The target is a DUF4258 domain-containing protein from unclassified Candidatus Rokubacteria.

Target sequence: MILCVEPIRFTRHARNRMRRYRIGDALAEDAVRSADWEEPTVSGRLNCWKRVAERFLRVTVREEPERIVVISAVFKRQPPAGSAHP

Starting nanobody, numbered sequentially along the chain: QVQLQESGGGLVQAGGSLRLSCAASGNIDSDWAMGWYRQAPGKEREFVAGITVYGTNYADSVKGRFTISRDNAKNTVYLQMNSLKPEDTAVYYCAAADLYDEDAYWGQGTQVTVSS

In silico complex, binder last:
Amino acid sequence: MILCVEPIRFTRHARNRMRRYRIGDALAEDAVRSADWEEPTVSGRLNCWKRVAERFLRVTVREEPERIVVISAVFKRQPPAGSAHP
Amino acid sequence: QVQLQESGGGLVQAGGSLRLSCAASGNIDSDWAMGWYRQAPGKEREFVAGITVYGTNYADSVKGRFTISRDNAKNTVYLQMNSLKPEDTAVYYCAAADLYDEDAYWGQGTQVTVSS
């Protein structure tokens, strides 16, 4: 019933990556809240993927009890090899 | 730049055990995450277990049955699989990634088949 409404916070690393790749807060938050698909990372965190035109936005998050922390964000031209997603 | 080689898959009866190994070579160091995913035919790949310098994580479906461990001197990660069920049948893939970016490198996969 309840959609994820936890506040989203960004680490310094995530902020630096978003600035470098010109990823705005709204786009990163959209990927977190309404990802096209999600995949656990090899460390047990979460990759949120969103198709953006001809690219794929991957936003990596750590879920905490009262907030979601964005660890990194990057545009990729393809999903990772071995993925079942487009 | 990083290559991963899985081994240890095979056919086993339900209730049995297998130990998977994944040796990493190339430009990888001890603070990378390593772990295992699996994919059954027609299903999405799912996370199984991961290990970092900070600890281990497991999918709920394998907790208490599977144990991940790592030999940093050999850059090798292991998955001890006990109390195997037919539902564990899948190709098991090793993965390794930088903790900050989580760009994963993948092995070729090793088949695990659990017969009833």
């Amino acid at each position: 019933m309840i959609l994820c409404v936890e506040p989203i916070r960004f680490t310094r690393h995530a902020r630096n990556r978003m600035r470098r790749y010109r990823i705005g807060d709204a786009l990163a938050e959209d990927a977190v809240r309404s990802a096209d698909w999600e995949e656990p990372t090899v460390s047990g965190r979460l990759n949120c993927w969103k198709r953006v035109a001809e690219r794929f936005l991957r936003v990596t998050v750590r879920e905490e009890p009262e907030r979601i922390v964005v660890i990194s964000a990057v545009f990729k031209r393809q999903p990772p090899a071995g993925s079942a997603h487009p | 730049q990083v290559q991963l080689q899985e081994s240890g898959g095979g056919l086993v009866q339900a209730g049995g055990s297998l130990r998977l190994s994944c040796a990493a070579s190339g430009n990888i160091d001890s603070d990378w995450a390593m772990g295992w995913y699996r994919q059954a035919p027609g299903k999405e790949r799912e996370f199984v277990a991961g290990i970092t310098v900070y600890g281990t994580n497991y999918a709920d479906s394998v907790k208490g049955r599977f144990t991940i461990s790592r030999d940093n001197a050999k850059n090798t990660v292991y998955l001890q699989m006990n109390s195997l069920k037919p539902e564990d049948t899948a190709v098991y893939y090793c993965a390794a990634a930088d903790l900050y970016d989580e760009d994963a490198y993948w092995g070729q996969g090793t088949q695990v088949t659990v017969s009833s």

Every structure and every effect on binding described here was computed rather than measured.

The first design, A97F/Y100F, was a predicted loss for binding. In the starting nanobody's CDR3, Ala97 grazed the target's Val42 and Tyr100 rested against its His13. With both changed, the model could not place the binder reliably. A phenyl ring may have been too bulky at 97, though the two effects were not separated.

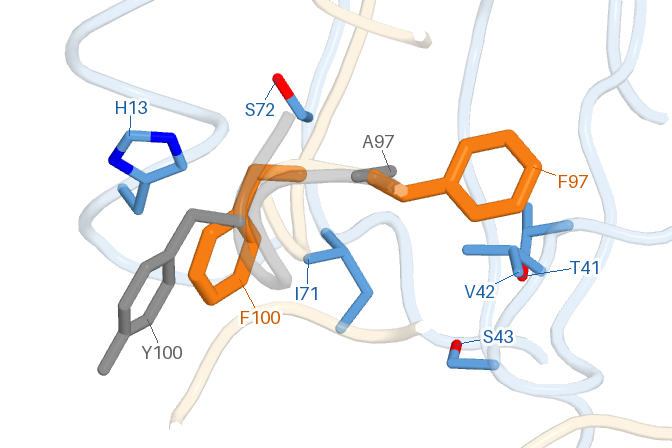
A97F/Y100F laid onto the earlier pose near target His13, Val42 and Ser43, with old side chains in gray, new ones in orange and target residues in blue. In every panel, a dashed line is a polar contact in that particular model; the text follows the consensus of the predictions, so the two can differ.

With Y100L, modelled binding moved upward. Leucine kept the contact with the target's His13, so an aromatic ring was not required there. The only other difference was that binder Asn57 left target Gly44, which hardly explains a gain. This became the best design so far.

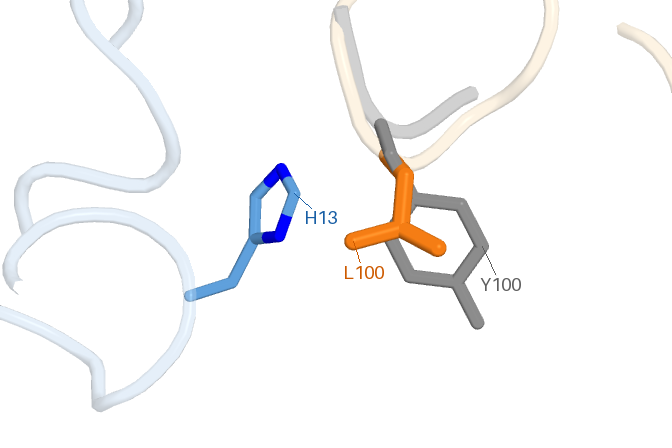
Y100L beside the target's His13.

Adding T52S improved predicted binding again and was carried forward. This CDR2 position lay against the target's Ser43 both before and after, while the binder's Tyr54 gained a hydrogen bond to the target's Arg45. Serine is threonine without the methyl group, and trimming it may have let the loop settle more comfortably.

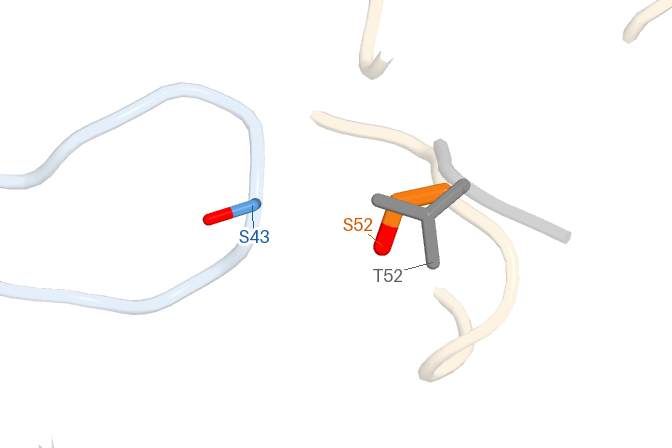
T52S beside the target's Ser43.

G50Q was strongly unfavorable in the prediction. Gly50 in CDR2 had only brushed the target's Val42, and with glutamine there no dependable complex emerged. A glycine with so little contact can look like room to grow, but it may be providing clearance for the target.

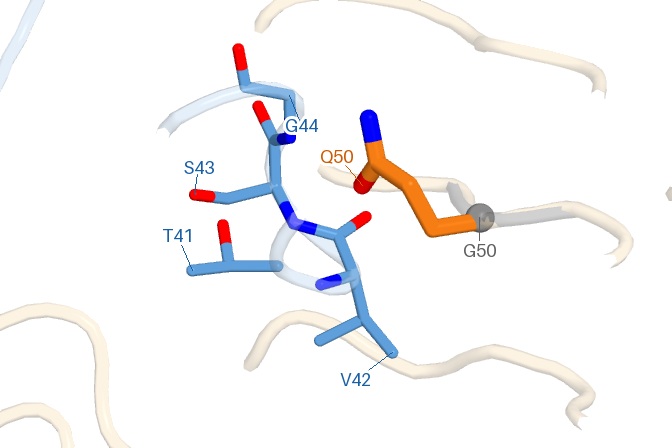
G50Q laid onto the earlier pose, with target Thr41, Val42, Ser43 and Gly44.

S52T/E102Y was a large predicted loss, leaving the binding mode uncertain. Glu102 in CDR3 had formed a salt bridge with the target's Arg45, hydrogen-bonded to its Ser43 and touched its Thr41 and Thr60. Because S52T simply restored the Y100L design, which had a credible pose, the collapse points to E102Y. A bulky, neutral ring was probably a poor replacement for a carboxylate at this polar site.

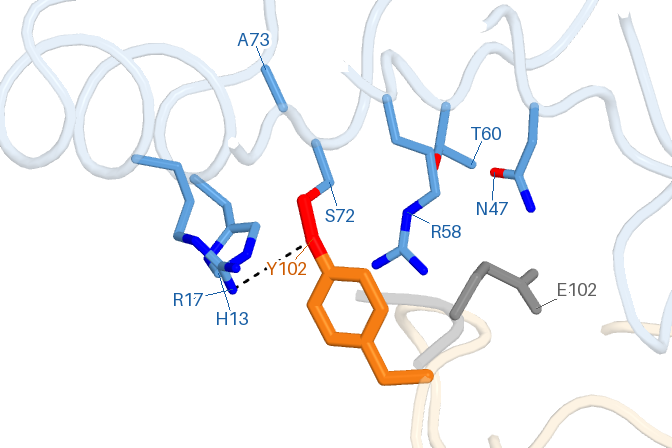
E102Y among target residues including His13, Arg17, Arg58 and Thr60.

After S52P/Y54N, modelled binding fell sharply. Proline still lay against the target's Ser43, but the shorter Asn54 lost the tyrosine's hydrogen bond to target Arg45 and found no lasting partner. Proline also restricts the backbone, so either substitution could have hurt CDR2.

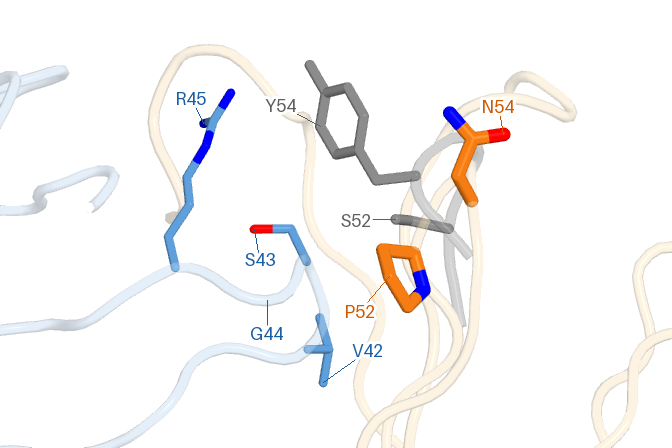
S52P/Y54N near the target's Val42, Ser43, Gly44 and Arg45.

L100F did essentially nothing to predicted binding, and leucine stayed. Phenylalanine met the target's His13 just as leucine had. Elsewhere, binder Phe47 reached target Val42 and binder Asn57 bonded to the backbone of target Thr41, while binder Tyr54 lost its hydrogen bond. This tolerance of Phe100 makes A97F the likelier problem in the first design.

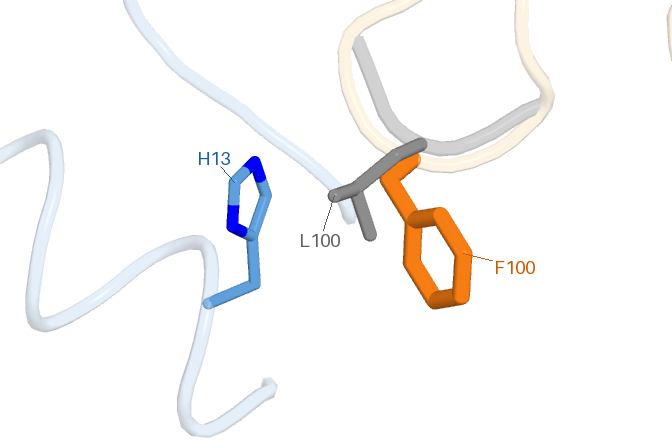
L100F beside the target's His13.

G50F/D103L was highly unfavorable for computed binding. Phe50 pressed against the target's Val42 and Ser43, but the binder shifted and its Ala33 lost those same residues. Leu103 in CDR3 gave up the aspartate's salt bridges to target Arg58 and Lys76 and made no stable contact in return. Both crowding and the missing charge are plausible causes.

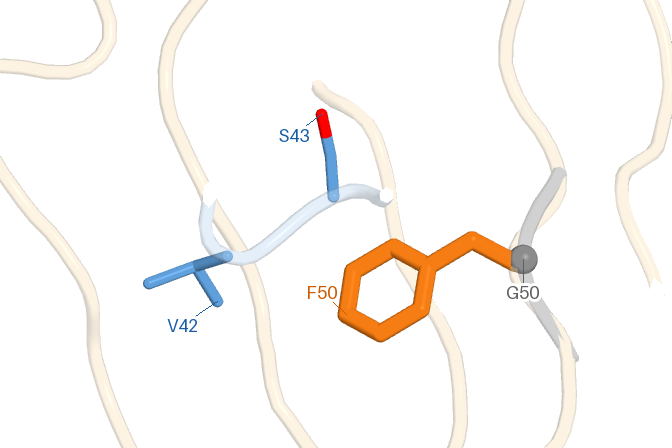
G50F at target Val42 and Ser43, with the old binder laid onto the new pose.

A33K/Y54S was a major loss in the model, which found no convincing way to seat the binder. Ala33 in CDR1 had sat against the target's Val42 and Ser43, a spot that may be too tight for a long, charged lysine. The design also removed the tyrosine that bonded to target Arg45.

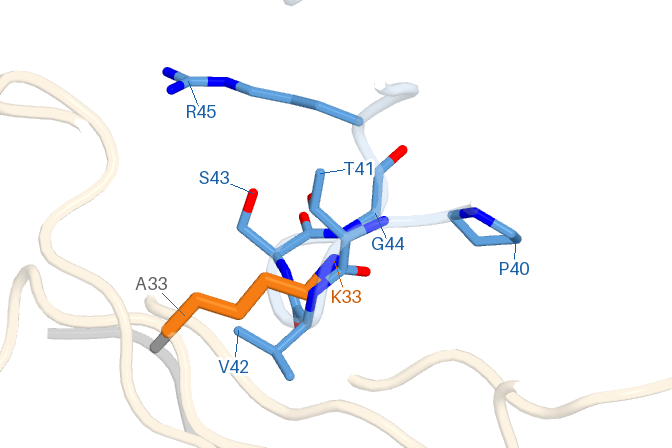
A33K laid onto the earlier pose, along the target's Pro40 to Arg45 segment.

With A33T/L99F, predicted binding dropped steeply and the pose was again unreliable. Threonine added a branched side chain where alanine had met the target's Val42 and Ser43. Leu99 in CDR3 had used its backbone to hydrogen-bond with target Arg45, an interaction that a ring would not obviously help. Either enlargement might have disturbed the fit.

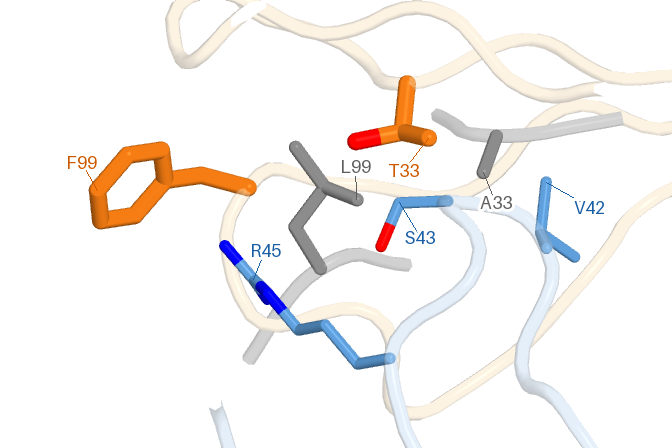
A33T/L99F near the target's Val42, Ser43 and Arg45.

G35Y greatly reduced modelled binding. Like Gly50, this CDR1 glycine had been just within reach of the target's Val42, and replacing it left no trustworthy pose. The tyrosine probably filled space that the target's loop needed.

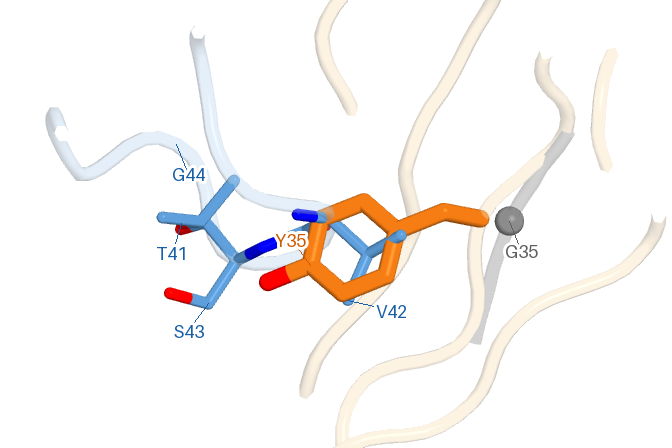
G35Y laid onto the earlier pose, with target Thr41, Val42, Ser43 and Gly44.

L99S/A104E was favorable for predicted binding and became the best design so far. Ser99 kept the backbone hydrogen bond to the target's Arg45. Glu104 in CDR3 formed a salt bridge with target Arg58, where alanine had made no lasting contact. That charge pairing is an appealing explanation, but much else moved too. Binder Asp101 left target His13, Arg17 and Ser72, binder Phe47 gained target Thr41 and Val42, and binder Asn57 bonded to the Thr41 backbone.

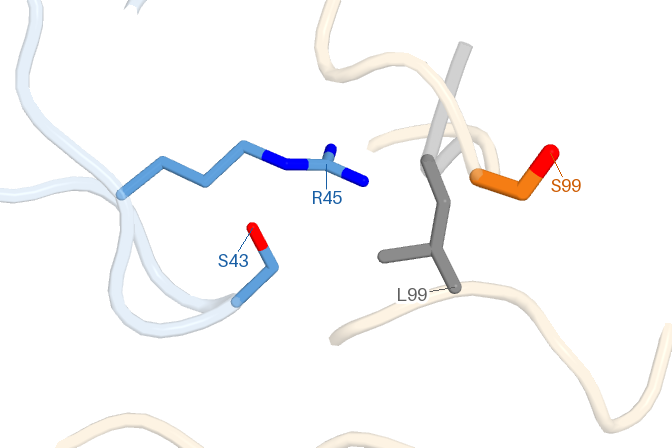
L99S near the target's Ser43 and Arg45.

A33G/L100Y was a further predicted gain, and both substitutions were kept. Gly33 only skimmed the target's Val42 and Ser43, while the restored Tyr100 spanned its His13 and Ile71. Binder Phe47 lost the contacts it had just acquired. Since leucine had earlier beaten tyrosine at 100, either the rearranged CDR3 now suited the ring, or the extra room at 33 supplied the benefit.

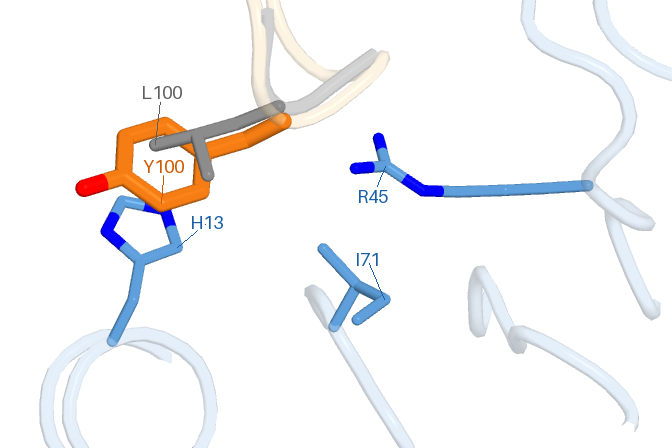
L100Y with the target's His13, Arg45 and Ile71.

After S99D, computed binding moved downward. The backbone hydrogen bond to the target's Arg45 survived, but the aspartate added no salt bridge, and binder Asn57 lost its bond to the backbone of target Gly44. Another negative charge may have been unwelcome in an already acidic loop, although the contacts do not settle the cause.

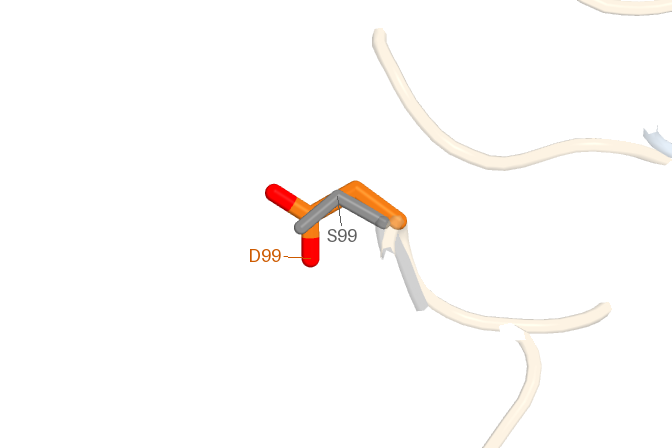
S99D, with no target residue close enough to be drawn.

D101G cut predicted binding severely. By this stage the binder's Asp101 occupied the site once held by Glu102, hydrogen-bonding to the target's Thr41 and Ser43 and pairing with its Arg45. Glycine retained only a faint touch on Ser43. Binder Tyr100 also lost target Ile71, and binder Asn57 lost target Gly44, suggesting that the aspartate helped hold its surroundings in place.

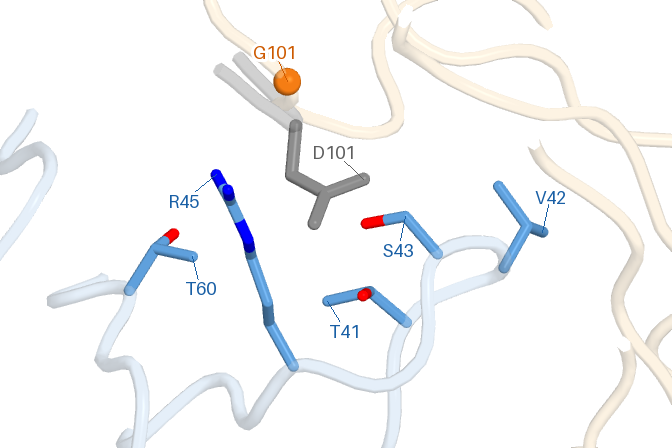
D101G near the target's Thr41, Ser43, Arg45 and Thr60.

Y100D was unfavorable in the model. Aspartate still reached the target's His13 but not its Ile71. Binder Asn57 again left target Gly44, and a new hydrogen bond from binder Glu104 to target Asn47 did not compensate. The site seems to prefer a larger, more hydrophobic surface, which leucine, phenylalanine and tyrosine all offer.

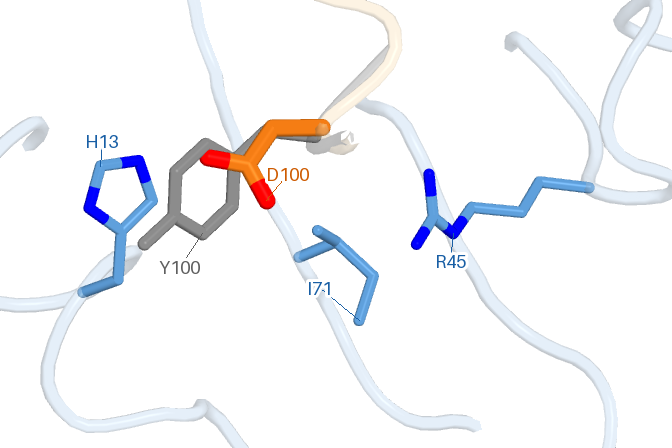
Y100D with the target's His13, Arg45 and Ile71.

W32L/S99I was roughly binding-neutral in the prediction and was not adopted. Neither tryptophan nor leucine at CDR1 position 32 engaged the target consistently. Ile99 preserved the backbone bond to target Arg45, and binder Tyr54 regained a hydrogen bond to that arginine. A backbone contact can be made by many residues, which may explain the tolerance.

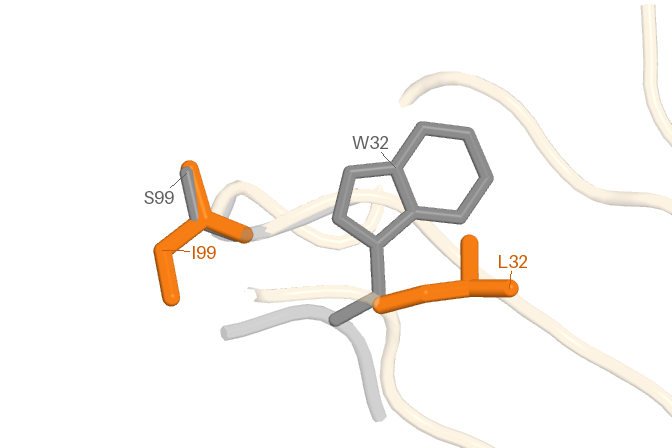
W32L/S99I, with no target residue close enough to be drawn.

With D101Q, modelled binding declined. Glutamine hovered near the target's Thr41, Ser43, Arg45 and Thr60 without making the aspartate's hydrogen bonds or salt bridge, and binder Glu102 lost close contact with target Arg17. The cost was smaller than with glycine, but polarity alone apparently could not replace a short, charged side chain.

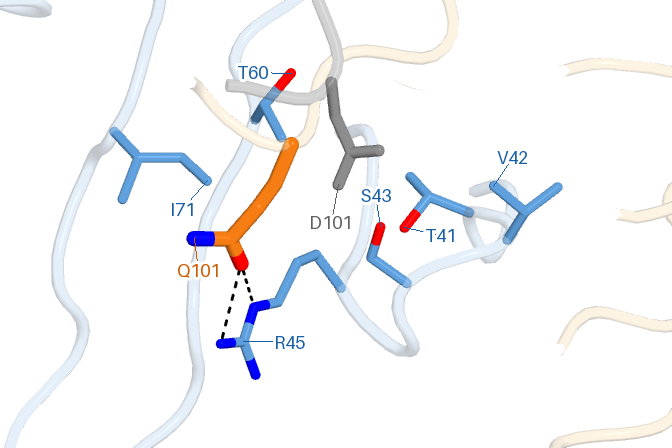
D101Q near the target's Thr41, Ser43, Arg45 and Thr60.

A95G/Y100W lowered predicted binding substantially. Position 95, at the base of CDR3, stayed at the fringe of the target's Val42, while tryptophan kept target His13 but missed Ile71. Binder Ala97 and Trp106 closed in on Val42. Meanwhile, the binder's own framework Arg45 lost its salt bridge to target Glu39 and its bond to the backbone of target Ala81, and binder Tyr37 also left Glu39. Either the bigger ring or the more flexible loop base could have caused this disruption.

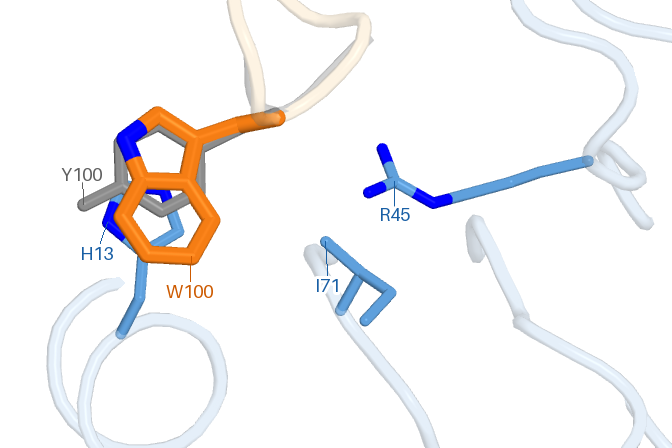
Y100W with the target's His13, Arg45 and Ile71.

The best design overall was the one reached with A33G/L100Y. It differed from the start by A33G/T52S/L99S/A104E, had a confidently modelled interface and was predicted to bind far better.

Final sequence: QVQLQESGGGLVQAGGSLRLSCAASGNIDSDWGMGWYRQAPGKEREFVAGISVYGTNYADSVKGRFTISRDNAKNTVYLQMNSLKPEDTAVYYCAAADSYDEDEYWGQGTQVTVSS

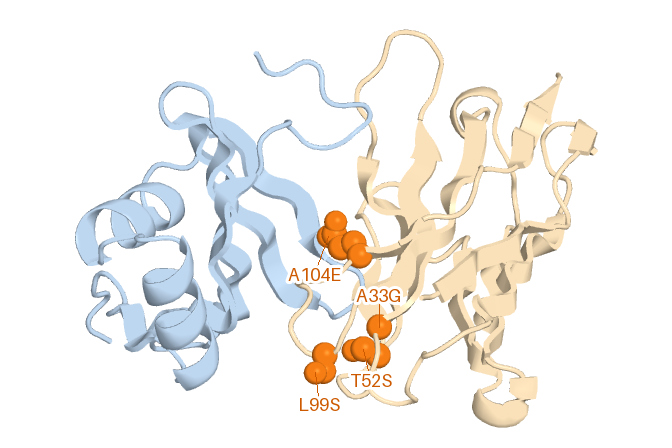
The final complex, with the target in pale blue, the binder in pale orange and side chains that differ from the start as orange spheres.

Against this target, the predictions favored an acidic CDR3 with well-placed charges. Binder Asp101 had the clearest support, engaging target Thr41, Ser43 and Arg45. Binder Glu102 ended up bonding to target His13 and Ser72 and pairing with Arg17, while binder Glu104 paired with target Arg58. Extra aspartates at binder positions 99 and 100 were disfavored. Position 99 worked through its backbone, and position 100 suited a fairly large, mostly hydrophobic side chain, finally a tyrosine across target His13 and Ile71.

The predictions also favored leaving room for the target's Val42 and Ser43, with glycine at binder positions 33, 35 and 50 and serine at 52. Around them, binder Ile51 and Asn57 bonded to the target's backbone, while framework Tyr37, Arg45 and Phe47 held the target's Glu39 to Val42 stretch, with that arginine also reaching target Ala81 and Gly82. The changes to avoid, by these predictions, are added bulk facing Val42 and loss of the carboxylate at binder position 101 or 102.